# Designing a nanobody against RsfS

The target is the bacterial ribosomal silencing factor RsfS: MNSRKKALVMAQAAWEKKADNPLLLDVGSTSDVTDYFLVCSANSTRGVKTIVDNIEKTLDEAGEKVIGIEGYSEGNWVLIDSADVVAHVFYEPSRKFYDIESLWIDAPRVKTSFEDDIKKKPGALQEMQAAE

The starting binder is a nanobody, numbered sequentially along its chain: EVQLQASGGGFVQPGGSLRLSCAASGSTIRNYIMGWFRQAPGKEREFVSAIPSKLLRLSYYADSVKGRFTISRDNSKNTVYLQMNSLRAEDTATYYCAPVDPVIDIDGSQYWGQGTQVTVSS

Backbone model:
Amino acid sequence: MNSRKKALVMAQAAWEKKADNPLLLDVGSTSDVTDYFLVCSANSTRGVKTIVDNIEKTLDEAGEKVIGIEGYSEGNWVLIDSADVVAHVFYEPSRKFYDIESLWIDAPRVKTSFEDDIKKKPGALQEMQAAE
Amino acid sequence: EVQLQASGGGFVQPGGSLRLSCAASGSTIRNYIMGWFRQAPGKEREFVSAIPSKLLRLSYYADSVKGRFTISRDNSKNTVYLQMNSLRAEDTATYYCAPVDPVIDIDGSQYWGQGTQVTVSS
Repeated sequence: MNSRKKALVMAQAAWEKKADNPLLLDVGSTSDVTDYFLVCSANSTRGVKTIVDNIEKTLDEAGEKVIGIEGYSEGNWVLIDSADVVAHVFYEPSRKFYDIESLWIDAPRVKTSFEDDIKKKPGALQEMQAAE
Repeated sequence: EVQLQASGGGFVQPGGSLRLSCAASGSTIRNYIMGWFRQAPGKEREFVSAIPSKLLRLSYYADSVKGRFTISRDNSKNTVYLQMNSLRAEDTATYYCAPVDPVIDIDGSQYWGQGTQVTVSS
């Protein structure tokens, strides 16, 4: 599977387990270590582990390798190394505290299929109307 | 109770090198993602570098230090290092080490310690 498609599959797997604010970045031109970063979070350490488990399962079912996972037992910041795609799954306060995604503030963002579904939610419509 | 002490700072001329050490006591750090941070007077603390415990190729560097600083660790010594080359005046700060993935109720004094002063000046 090509790197961009794998990145989108991992992002979708995170979304299916209610990942907060999933962000997929194309870092191939600026990173020496990978082509895509996925950053997302959960409101509990159990939620983090659930997201990580689903990403790993989805990759296994697709025949893609996971080189390693780090930080899983604590569930505060979990790294999933799938070579050309690296996922960062945070417990939400840890994500805010370290703000590592700001290191790639200029990296192109990859649009996901579920971003349009966010806009259709009643809360999102209310926020748009309030901003007017 | 984990105690983290950064050391190895000092005065150095621009273009010089220093090697910082971060030794942990009271508990092991071998399973934690560890980071270096710095704070200049009147500025907010900023991220410098982080190193995973096993997936070492995923070490991170702030853009301002990439190519000049190298993070490493020796888990047998419960220690993390920061090799700083090609130092510049803007690298002048107090340097701290801490787990990058802290517990919710972190006492900053407990994890951050006193730090080590790096001064880059002619």

All structures and outcomes here are computed predictions, and none comes from an experiment.

## CDR2 and CDR3

Round 1. What happens when the starting binder takes L58D in CDR2 and D101K in CDR3?

Result: The pair ranks far worse, with no reliable pose. Binder L58 originally lies against target V33, D81 and V86, while binder D101 hardly reaches the target. An aspartate beside two valines and another acid is a plausible culprit, though the swaps are not separated.

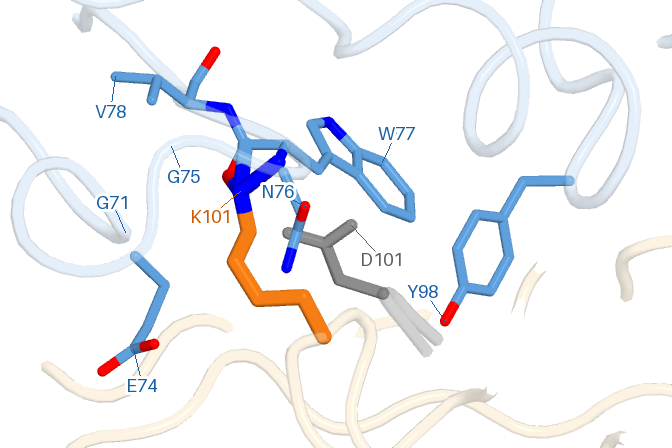
D101K near target E74, N76 and Y98, with the old side chain gray, the new one orange and target residues blue. In every panel, a dashed line is a polar contact in that particular model; the discussion ignores those that don't recur across predictions.

Round 2. How does the start fare with two aromatic swaps, L55W and D101F?

Result: The calculation disfavors them. Binder L55 rests on target G68, E70 and D81, with a backbone hydrogen bond to E70. Tryptophan may fit poorly there, but no dependable pose emerges to show which swap matters.

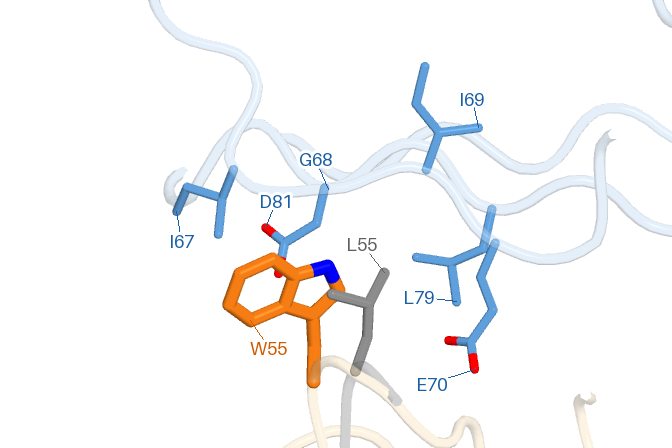
L55W beside target G68, E70 and D81.

Round 3. What comes of shrinking two CDR2 residues with R57S and L58G?

Result: Predicted affinity is far lower, and the pose is uncertain. The swaps remove the arginine that forms a salt bridge with target D81 and a hydrogen bond to the V33 backbone, along with the leucine's hydrophobic surface. Either loss could contribute.

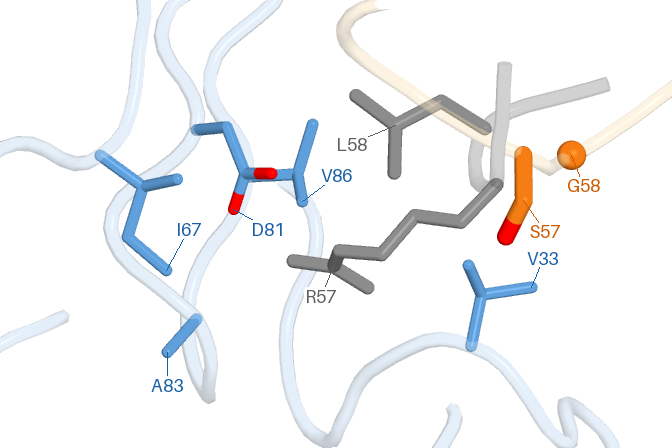
R57S and L58G with target V33, D81 and V86.

Round 4. What about R57H together with D101Y?

Result: The ranking is about level, so the start remains the running best. Binder H57 hydrogen-bonds to target D81 in place of the salt bridge, and binder Y101 makes a backbone hydrogen bond to target Y98. Binder V103 gains target F97 while L58 loses target V33, so gains and losses may cancel.

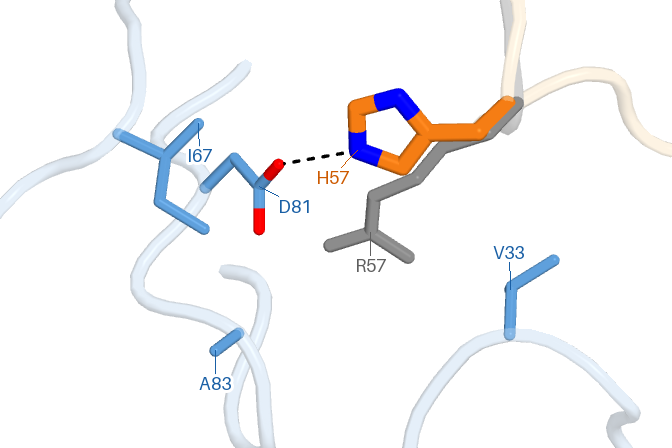
R57H near target V33 and D81.

Round 5. What does P52R do alone in CDR2?

Result: It ranks far worse, and the complex cannot be modelled reliably. Binder P52 sits against target L79. A long, charged arginine probably suits that hydrophobic spot poorly, and losing proline may also loosen the loop.

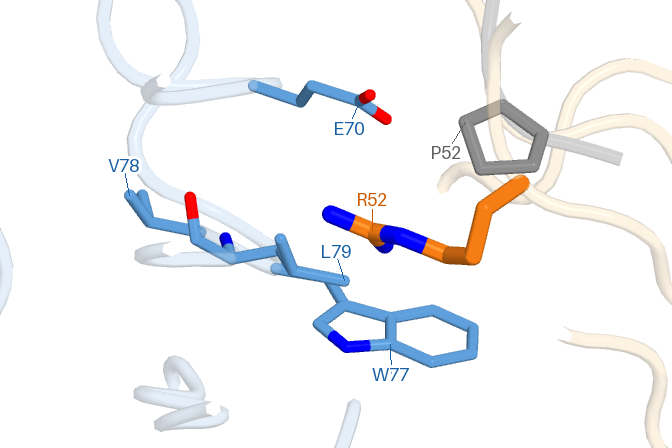
P52R beside target W77 and L79.

## CDR3 and neighboring loops

Round 6. How does P102L in CDR3 compare with the start?

Result: The calculation strongly favors it, and it becomes the running best. The proline only grazes target N76 and S94, whereas leucine lies against target E74. Binder D101 gains a backbone hydrogen bond to target N76, and binder I33 meets target E70. Removing proline's constraint may let CDR3 settle against the target's loop.

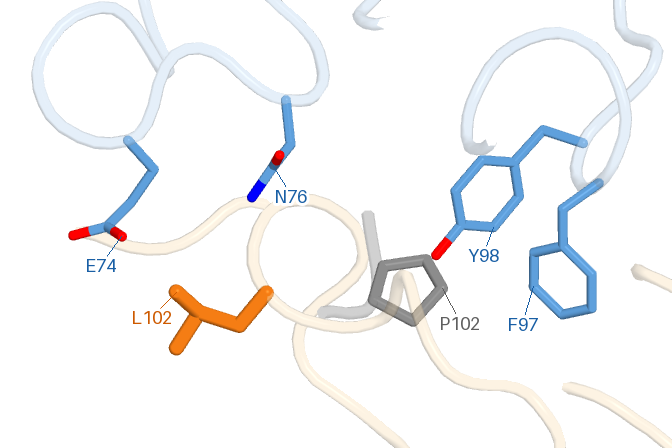
P102L near target E74 and N76.

Round 7. With L102 in place, what does D101E change?

Result: Predicted affinity holds steady, and D101 stays. The longer glutamate keeps the backbone hydrogen bond to target N76, adds one to the target G71 backbone and touches E74. These extra contacts bring no evident benefit.

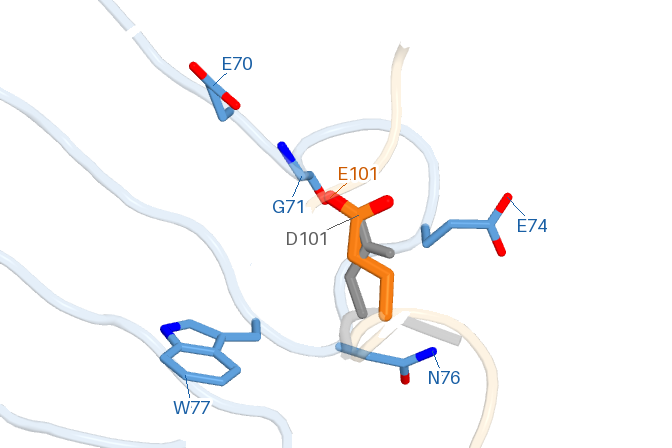
D101E with target G71, E74 and N76.

Round 8. How do R57F and V100N affect the running best?

Result: They rank far worse. Binder F57 touches target V33 but gives up the D81 salt bridge and a hydrogen bond to the A83 backbone. Binder V100 nestles against target W77 and Y98, whereas asparagine only hydrogen-bonds to the W77 backbone. Binder L55, L58 and L102 also lose contacts. Lost hydrophobic contact with the aromatic rings is a likely cost, though neither swap is isolated.

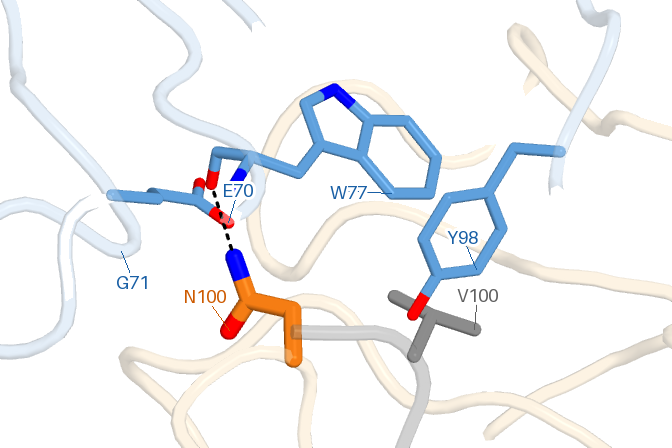
V100N near target W77 and Y98.

Round 9. What follows from I33M in CDR1 and I104F in CDR3?

Result: Predicted affinity is higher, and both swaps enter the running best. Binder position 33 moves from target E70 to W77 and L79, more natural partners for a nonpolar chain. Position 104 goes from touching target N76, Y91 and S94 to lying along helical P93, S94 and F97. Binder Y60 also reaches target L79. Better hydrophobic matching may explain the pair's gain.

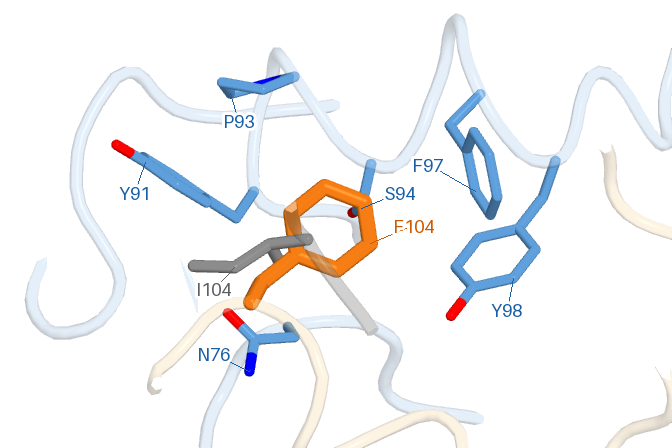
I104F with target Y91, P93, S94 and F97.

## CDR2 and binder position 104

Round 10. Where do S53G and L55R leave the design?

Result: It ranks better, and this pair joins the running best. Binder G53 loses serine's side-chain hydrogen bond to target E70 but keeps the backbone one. Binder R55 leaves the leucine's site by target G68 and E70, forms a salt bridge with D81, and touches V33 and A83 while hydrogen-bonding to their backbones. Binder R57 shifts from target D81 and A83 to a salt bridge with D32, and L58 gains target F37. Giving each arginine its own acid may help, although the credit belongs to both swaps together.

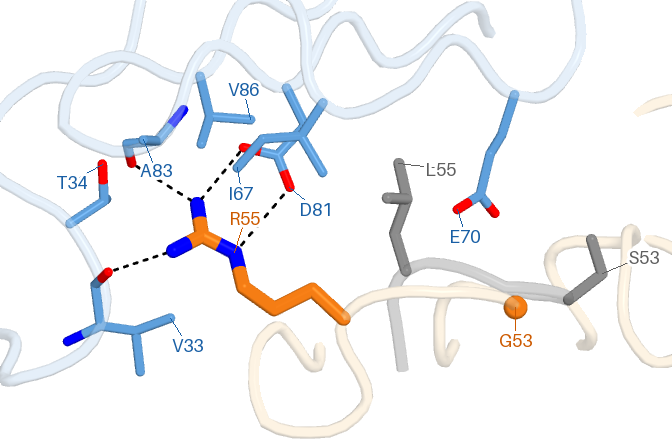
L55R and S53G with target V33, E70, D81 and A83.

Round 11. What is the effect of G53Y with L58I?

Result: The calculation shows no real preference, so the running best stands. Binder Y53 keeps the backbone hydrogen bond to target E70 and leans against that residue. Binder I58 holds target V33 and F37, while binder L56 takes over V86. Binder R55 loses its salt bridge and hydrogen bonds, perhaps offset by new contacts from K54 to target I69 and E70.

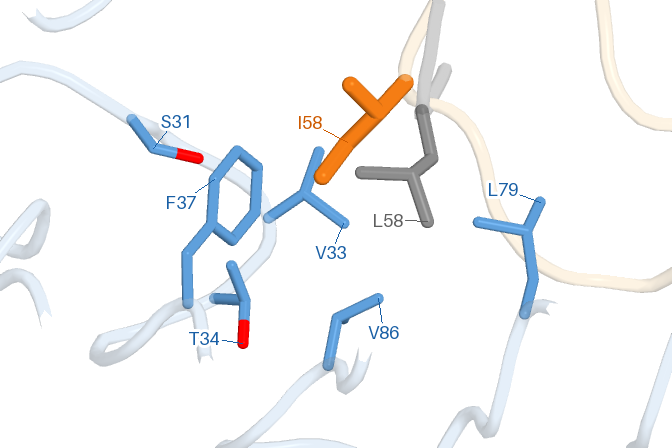
L58I among target V33, F37 and V86.

Round 12. How do the smaller side chains of L58V and F104S perform?

Result: They rank about the same and are not kept. Binder V58 touches target V33, F37 and W104, with binder L56 again covering V86. Binder S104 gives up the phenylalanine's contacts with target Y91, P93, S94 and F97, and only brushes N76. The contacts do not explain why this costs so little, but the ring appears dispensable in this combination.

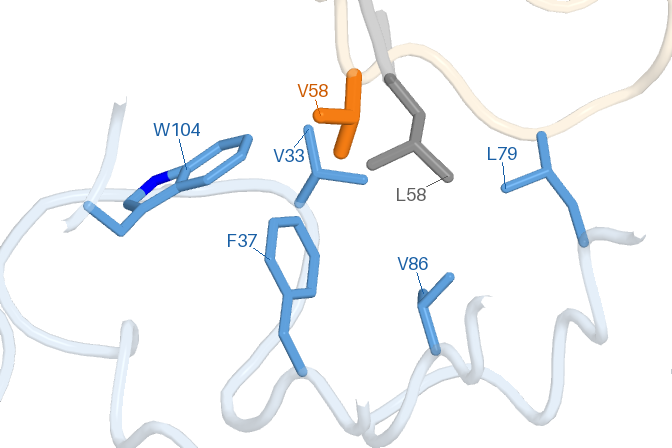
L58V near target V33, F37 and W104.

Round 13. What if R55F and R57L replace both CDR2 arginines?

Result: Predicted affinity is lower. Binder F55 returns to the old leucine site on target G68, E70 and D81, and binder L57 scarcely reaches target V33. The salt bridges to target D81 and D32 both disappear, suggesting that this acidic patch prefers to keep a polar partner.

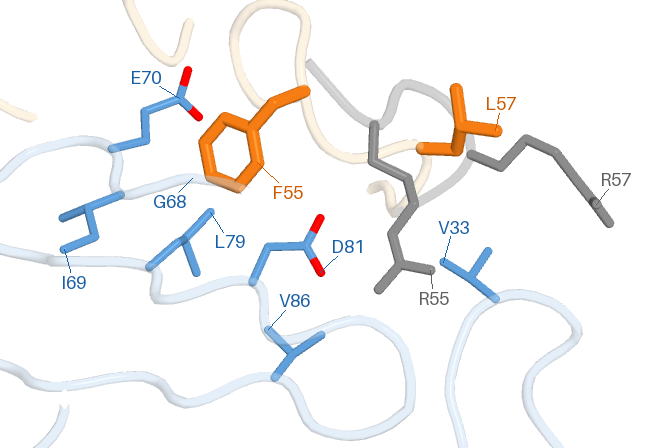
R55F and R57L with target V33, G68, E70 and D81.

Round 14. How does G53P fare by itself?

Result: The calculation strongly disfavors it. Proline touches target E70 but has no backbone NH to donate, and binder positions 53 and 54 both lose their backbone hydrogen bonds to that glutamate. New contacts, including a salt bridge from binder R55 to E70, do not compensate. Since serine and tyrosine both keep the bond at 53, the problem is probably backbone chemistry rather than size.

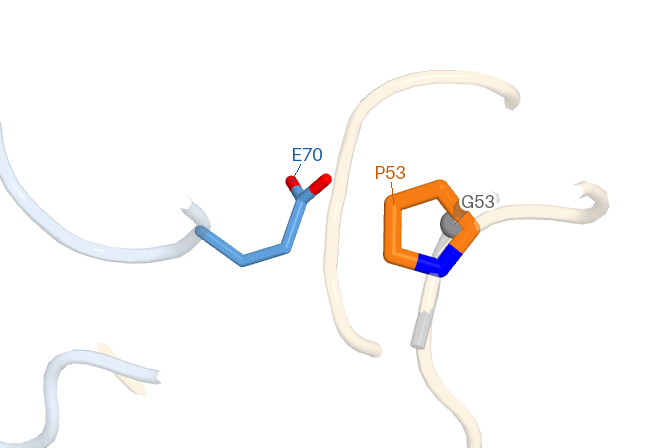
G53P beside target E70.

Round 15. What do K54Y and F104E do together?

Result: The design ranks worse. Binder Y54 loses the backbone hydrogen bond to target E70, and binder R55 loses its salt bridge and hydrogen bonds. Binder E104 abandons the target helix and lies near target E74. Because serine is tolerated at 104 in round 12, charge repulsion is a likelier cost than the missing ring, though K54Y may also contribute.

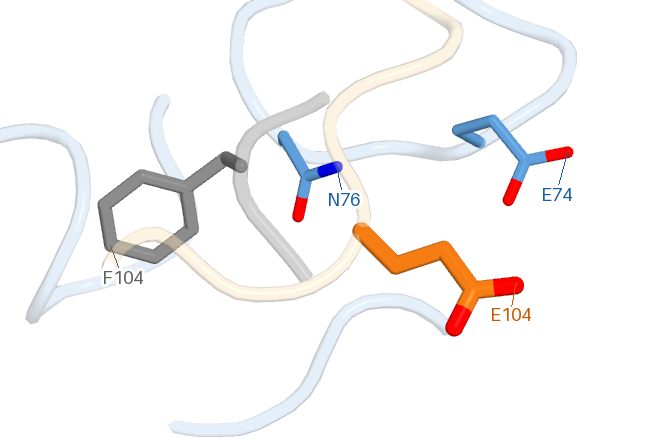
F104E near target E74 and N76, with the old binder laid onto the new pose.

Round 16. What happens with G53A and R57S?

Result: Predicted affinity is essentially unchanged, and the running best stays. Binder A53 preserves the backbone hydrogen bond to target E70. Binder S57 trades the salt bridge with target D32 for contact with V33, while L58 loses target F37. R57 thus seems optional here, which points toward L58G in round 3, although that design also lacks R55.

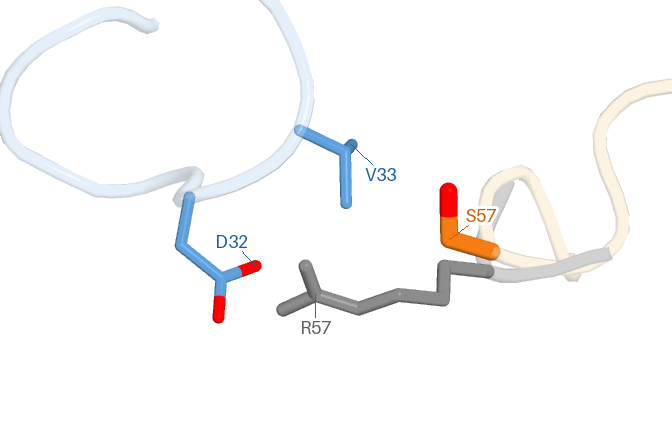
R57S near target D32 and V33.

Round 17. How does the running best respond to R57V and L58F?

Result: It ranks far worse with these swaps. Binder V57 touches target V33 and loses the D32 salt bridge, much as serine does. Binder F58 keeps target V33 and F37 but exchanges V86 for T34, and binder F47 loses target W77. The ring may be too bulky for a site that accepts leucine, isoleucine and valine, though R57V could share the blame.

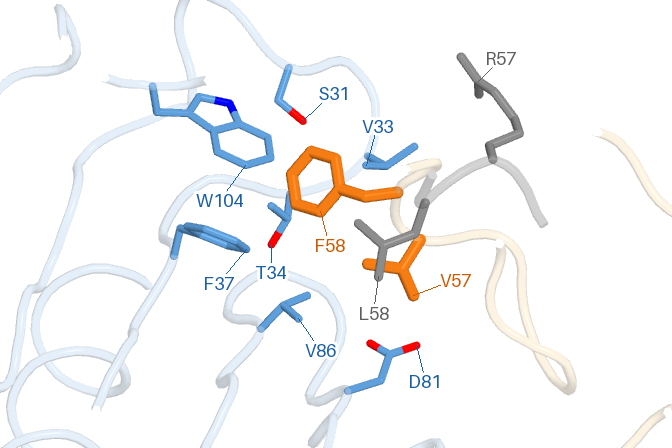
L58F and R57V with target V33, T34, F37 and V86.

## What RsfS wants from a binder

The overall best is the round 10 design, carrying I33M, S53G, L55R, P102L and I104F. It ranks far better than the start, and its interface is predicted with confidence.

Its sequence is: EVQLQASGGGFVQPGGSLRLSCAASGSTIRNYMMGWFRQAPGKEREFVSAIPGKRLRLSYYADSVKGRFTISRDNSKNTVYLQMNSLRAEDTATYYCAPVDLVFDIDGSQYWGQGTQVTVSS

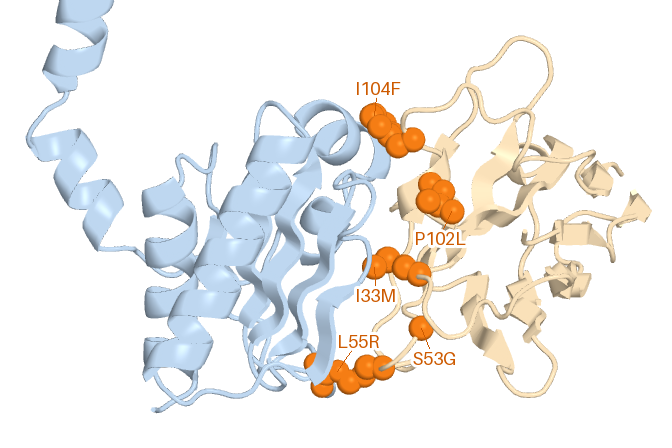
The final complex, with the target pale blue, the binder pale orange and side chains that differ from the start as orange spheres.

The predictions favor hydrophobic cover for target W77, L79, F97 and Y98, supplied by binder M33 and V100 with framework F37, F47 and Y60. Binder Y60 also hydrogen-bonds to target H88, though these framework positions are never varied. At binder 58, a medium aliphatic side chain suits target V33, F37 and V86.

In CDR2, they favor backbone hydrogen bonds from binder 53 and 54 to target E70, and an arginine available to target D81, with R57 replaceable in some combinations. In CDR3, leucine at 102 beside target E74 gives the clearest single gain, and 101 accepts either acid. Phenylalanine at 104 fits the target helix but appears optional.

The clearest swaps to avoid are proline at binder 53 and arginine at 52. On the weaker evidence of paired swaps, the predictions also disfavor aspartate, glycine or phenylalanine at 58, asparagine at 100, glutamate at 104, and making both 55 and 57 hydrophobic.